# A nanobody against the UPF0102 protein DBZ36_16145

A glutamate stands on a helix of DBZ36_16145, a UPF0102 protein from *Alginatibacterium sediminis*, as the only acidic residue in an otherwise basic, polar and hydrophobic site. This site was the subject of a series of mutations in a 113-residue nanobody. All structures and outcomes were computed rather than measured, with each mutation judged by how a structure prediction model rated the interface.

Target sequence: MRAEQQAARYLQGQGLTLVERNFSCRCGEIDIVARDQSVWVFAEVKFRSQQTFGGVDHAISKAKQRKIINTAEFYLHNKGLNINNLQIRFDAVLIENQEPRLRWLKNAFGG

Starting nanobody: DVQLQASGGGSVQAGGSLRLSCVASQNDISDYMTGWYRQVPGSQRERVALIYLSRATYAGSVEGRFTISRDNAKNSIYLQMNNLKPEDSAVYYCRAFDADDYWGQGTQVTVSS

A model of the two together, with the target as the first chain:
Amino acid sequence: MRAEQQAARYLQGQGLTLVERNFSCRCGEIDIVARDQSVWVFAEVKFRSQQTFGGVDHAISKAKQRKIINTAEFYLHNKGLNINNLQIRFDAVLIENQEPRLRWLKNAFGG
Amino acid sequence: DVQLQASGGGSVQAGGSLRLSCVASQNDISDYMTGWYRQVPGSQRERVALIYLSRATYAGSVEGRFTISRDNAKNSIYLQMNNLKPEDSAVYYCRAFDADDYWGQGTQVTVSS
């Protein structure tokens, strides 16, 4: 909750347009849906009590990554969009108790 | 669990037609997002067509030539491929998904010039 609000404010401050938060369907959940100009951005927010070492896979499991990707495809299709014509990006925002307290990982998974 | 069985591939000359079928078993797929994907060796699998409920979308390279459809009574999805081109040659995979992904085993389509 607080981590998601912090992430949303950070991304908005970085120039992204927030479209929706906490989207849910039978495929899964997406914390933040945003636009980075023409790019559709699906961001997963993760709060950790310690710094994440290694790649995004240590913060967000492969199973969760797949659910987010499936949910994004569902989301865009239901919006009446043709996914084949879109630029899509999956980001992670890691919020940790140690510096750096917020790490924005662009293109963290899905591609 | 859903099991998908793809069929209908084969060899055809450019300009020809093929119809792919994918029959689901174990569970009803009416509430799943479904589609067809294709892959040539050495490339990533690419999305060809998706259908959910009654709405279909297509890759630009196949729009106007391919038609995806679904028959919920037969628990099946189809891909009608018309005006086939050599660049359509690939292994075609059907997919049904929600939180989980289910894939057919693939069916080879070969289009000769």

Residues are numbered sequentially along each chain, without an antibody numbering scheme. The target's glutamate, E73, shared a helical face with R66, K67, N70, F74 and H77, flanked by R26 and C27 on one side and the stretch from G80 to N84 on the other. Each candidate was made from, and compared with, the best design so far, called the parent.

## The central helix and CDR2

The first candidate, R95L in the binder's CDR3, brought a large predicted loss. R95 had formed a salt bridge with the target's E73 and a hydrogen bond to N70. Leucine can make neither, and the model no longer placed the nanobody with confidence, which suggests that the arginine was an anchor.

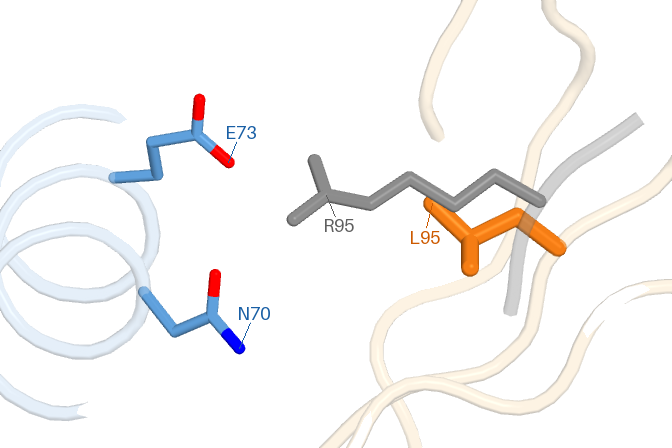
R95L beside N70 and E73, with the old side chain in gray, the new one in orange and target residues in blue. The close-ups each come from a single predicted structure, whose polar contacts are dashed; the description keeps to bonds found in a majority of the models.

With L53R in CDR2, the modelled interface improved. Neither side chain held a steady contact with the target, so contacts do not explain the gain. This candidate became the parent.

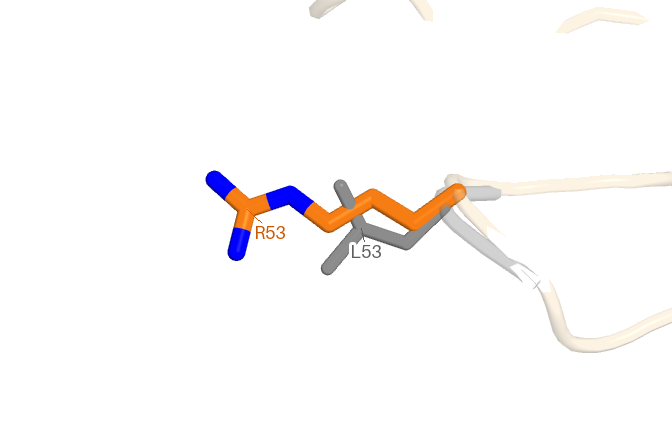
L53R, with no target residue close enough to be drawn.

M33F, in CDR1, made the modelled interface deteriorate sharply. Phenylalanine lay against the target's F74 and H77 just as methionine had, but the binder's framework residue R47 lost touch with the target's I83. A rigid ring may have fitted less well than a flexible chain, shifting the nanobody.

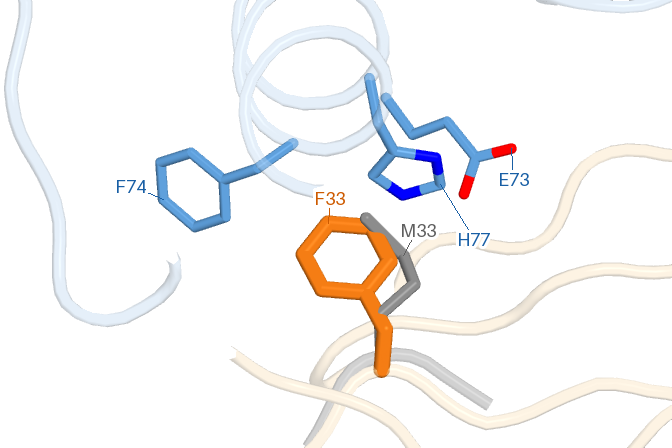
M33F near the target's E73, F74 and H77.

R55L+F97D, spanning CDR2 and CDR3, gave a large predicted loss. The binder's R55 had rested on the target's G80 and hydrogen-bonded to the backbone of H77, G80 and L81, while F97 had covered N70 and E73. The candidate had no reliable binding mode. Leucine lacks side-chain hydrogen-bond donors, and aspartate could be repelled by E73, but the two effects could not be separated.

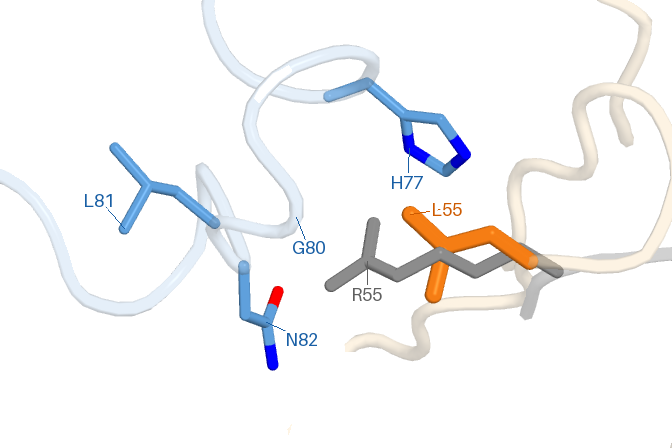
R55L near the target's H77, G80, L81 and N82.

## The two flanks of the site

The modelled interface deteriorated greatly with D101L in CDR3. Aspartate had only grazed the target's R66 and N70, whereas leucine settled against N70. Despite new contacts elsewhere, the binder's F97 left E73, D98 lost its backbone hydrogen bond to N70, and A99 left C27. A hydrophobic group at this polar edge apparently displaced the loop.

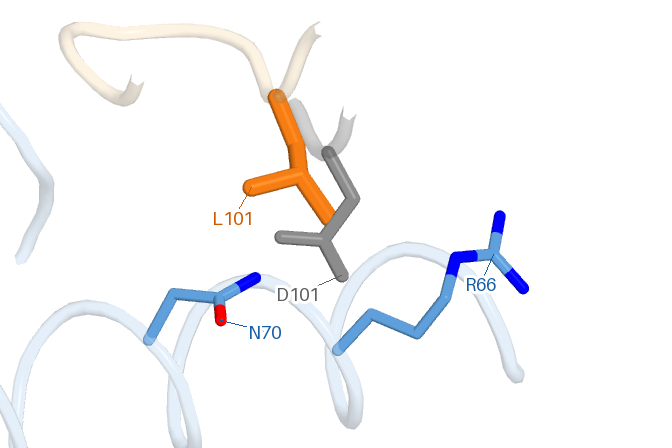
D101L beside the target's R66 and N70.

T57W, in CDR2, produced a large predicted loss. Threonine had sat against the target's N82, and with tryptophan the complex could not be modelled confidently. The indole was probably too bulky for such a close approach.

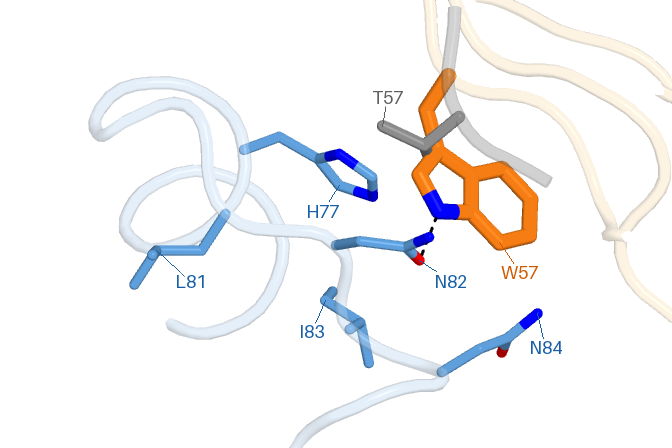
T57W near the target's H77, L81, N82, I83 and N84.

For D101Y, the predicted loss was large. Aspartate's glancing contact with the target's R66 and N70 gave way to an uncertain placement of the whole nanobody. Together with leucine, tyrosine suggested that this position disfavored larger, more hydrophobic side chains.

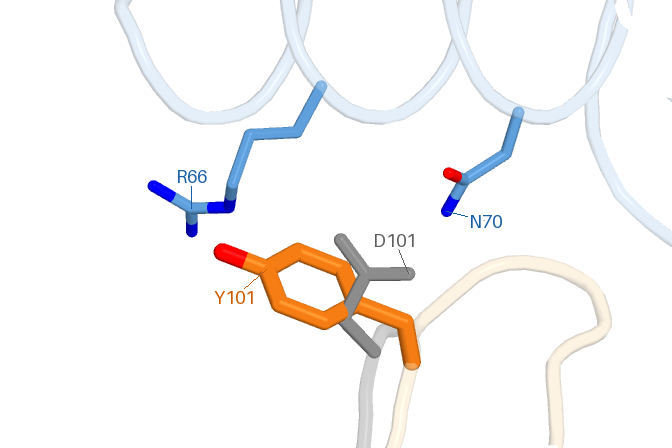
D101Y beside the target's R66 and N70.

## Around F74 and H77

Y52I, in CDR2, left the modelled interface essentially unchanged. Isoleucine kept tyrosine's contact with the target's F74 and also reached H77, which the binder's M33 gave up amid other small rearrangements. Hydrophobic contact seemed sufficient here, with no need for a ring. The parent was retained.

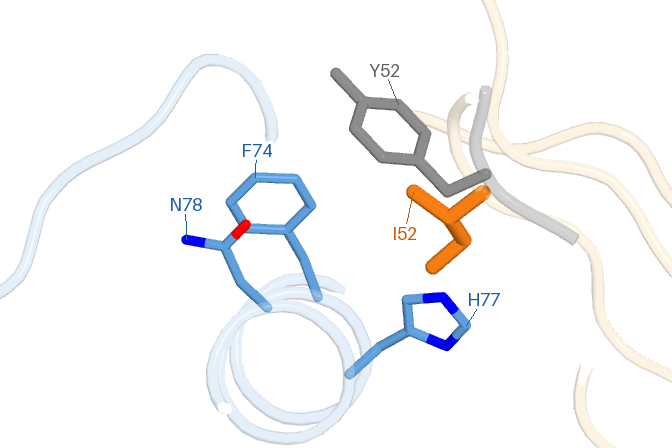
Y52I near the target's F74, H77 and N78.

R55Y+D98N resulted in a predicted loss. Tyrosine lay against the target's H77 and G80 and hydrogen-bonded to the backbone of G80, but lacked arginine's bonds to the backbone of L81 and, from the side chain, H77. In CDR3, N98 kept its backbone bond to N70 but touched C27 instead of R26. Either mutation could have been responsible.

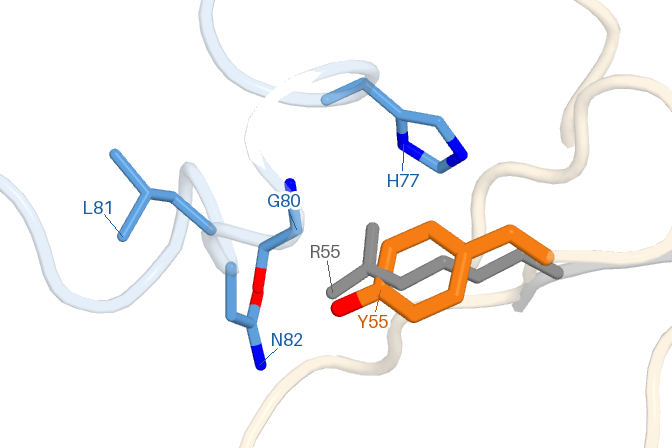
R55Y near the target's H77, G80, L81 and N82.

## CDR3 along N70, and the CDR2 side

The modelled interface deteriorated with F97I. Phenylalanine had spanned the target's N70 and E73; isoleucine reached only N70, and the binder's M33 came into contact with E73. A flat ring presumably covered this part of the helix better than a short branched chain.

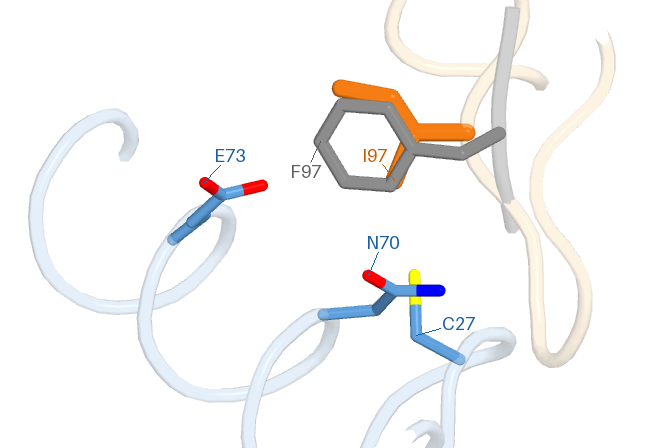
F97I near the target's C27, N70 and E73.

D98Q yielded a predicted gain. Like aspartate in the parent, glutamine leaned on the target's R26 and hydrogen-bonded to N70 through its backbone. The neighboring A99 now added its own backbone bond to N70, so the longer, neutral side chain may have seated the loop better. The mutation was carried forward.

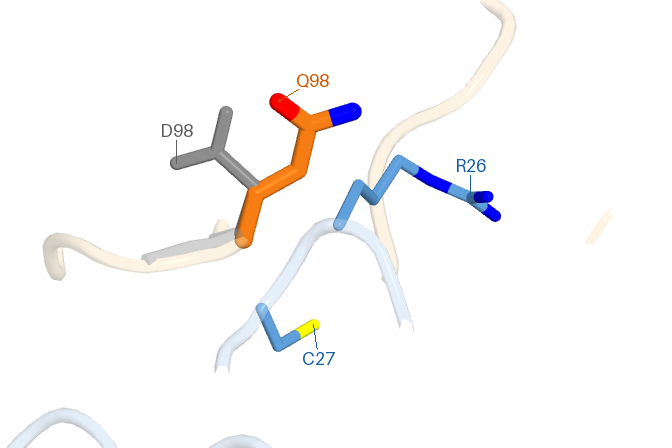
D98Q beside the target's R26 and C27.

A56P, in CDR2, made no appreciable difference to the modelled interface. Neither residue contacted the target consistently, and the loop appeared to tolerate proline's restricted backbone. The mutation was not kept.

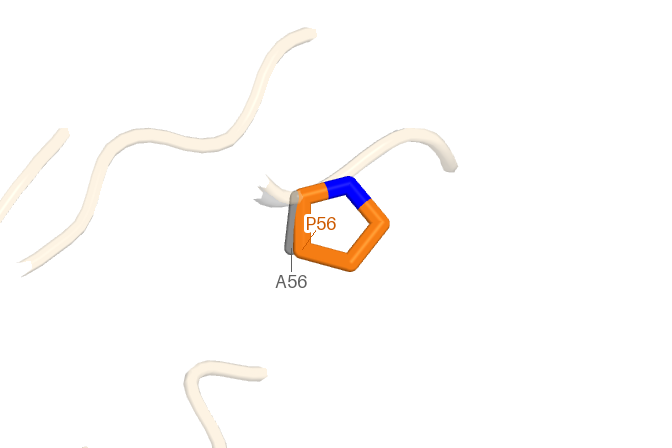
A56P, with no target residue close enough to be drawn.

With S54T+D101N, the modelled interface improved. CDR2 position 54 had no steady target contact before or after. Asparagine preserved the hydrogen bond to the target's N70 that D101 made in this parent, and the binder's D100 gained a salt bridge with R66. Removing an adjacent negative charge may have favored that pairing, although neither mutation was tested alone. Both passed into the new parent.

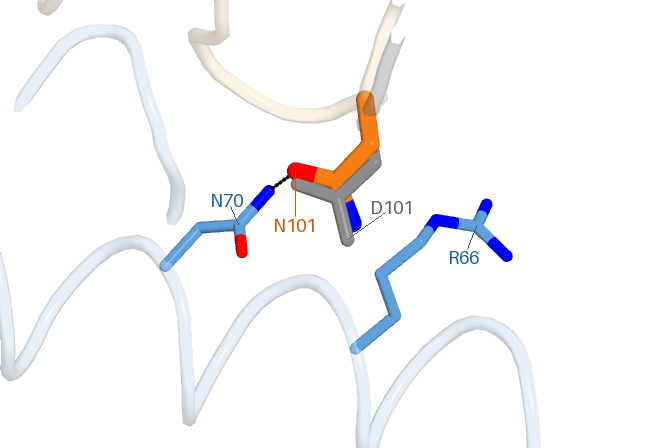
D101N beside the target's R66 and N70.

F97L led to a large predicted loss. Leucine touched the target's C27 and N70 but, like isoleucine, missed E73. The binder's Q98 gained a hydrogen bond to R26 while losing its backbone bond to N70, and D31 lost a salt bridge with R26. Hydrophobicity alone did not seem to replace the ring's shape.

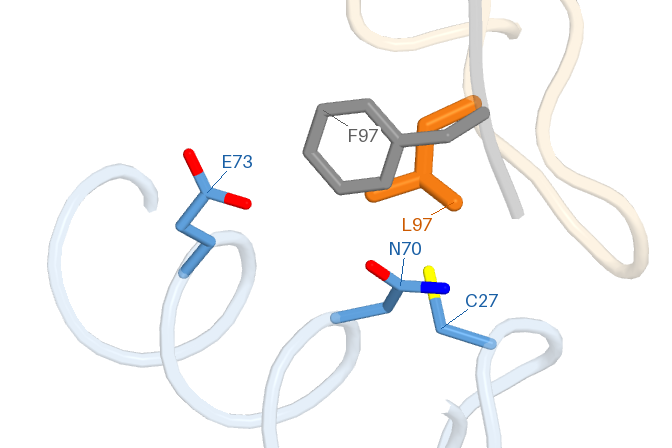
F97L near the target's C27, N70 and E73.

After N101I, the modelled interface deteriorated markedly. A hydrogen bond to the target's N70 became a nonpolar contact. Although new contacts appeared elsewhere, the binder's F97, Q98 and A99 lost their links to E73, N70 and C27 respectively. The echo of D101L suggested that a small polar residue here kept CDR3 in place.

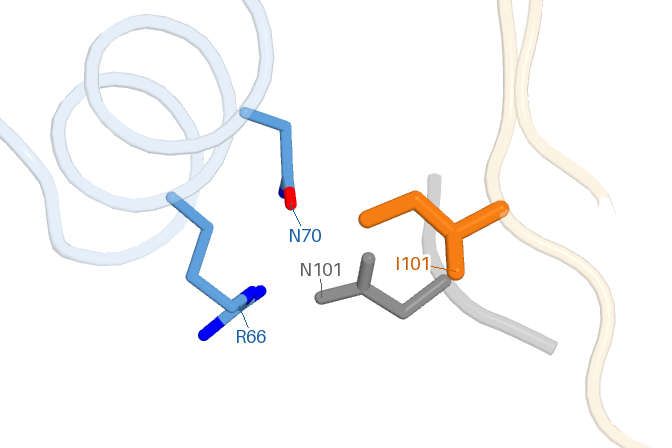
N101I beside the target's R66 and N70.

Y52T registered a predicted loss. Threonine kept the contact with the target's F74 and added a hydrogen bond to H77, but the binder's R55 lost its bonds to the backbone of H77, G80 and L81. Since isoleucine had been tolerated, threonine's smaller size or polarity may have disturbed CDR2, outweighing contacts gained elsewhere.

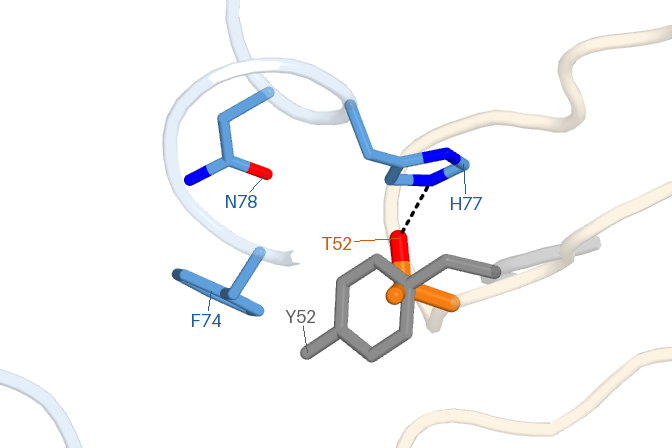
Y52T near the target's F74, H77 and N78.

## The complete interface

The best design carried L53R+S54T+D98Q+D101N. Its interface was confidently modelled and represented a large predicted gain over the start.

Final nanobody: DVQLQASGGGSVQAGGSLRLSCVASQNDISDYMTGWYRQVPGSQRERVALIYRTRATYAGSVEGRFTISRDNAKNSIYLQMNNLKPEDSAVYYCRAFQADNYWGQGTQVTVSS

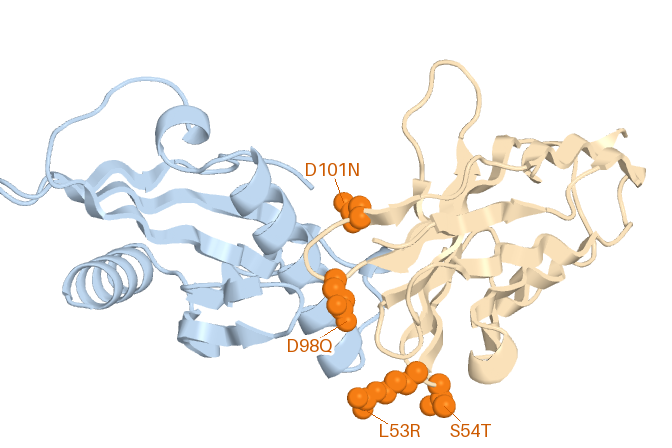
The final complex, with the target in pale blue, the binder in pale orange and side chains that differ from the start as orange spheres.

The predictions favored a binder centered on the target's N70 and E73. Arginine at binder position 95 engaged both, with R47 also pairing with E73, and an aromatic ring at 97 covered them. Glutamine at 98 and a small polar residue at 101 accompanied hydrogen bonds from CDR3 to N70, while D31 and D100 met the target's R26 and R66.

Toward F74 and H77, the predictions favored flexible methionine at binder position 33 and a sizeable hydrophobic residue at 52. Compact threonine suited 57, and arginine at 55 bonded to the target's backbone, though it was never replaced alone. Arginine at 53 helped for reasons the contacts did not reveal. The changes to avoid, on these predictions, were loss of the arginine at 95, aliphatic replacements at 97, bulky rings at 33 or 57, threonine at 52 and hydrophobic side chains at 101.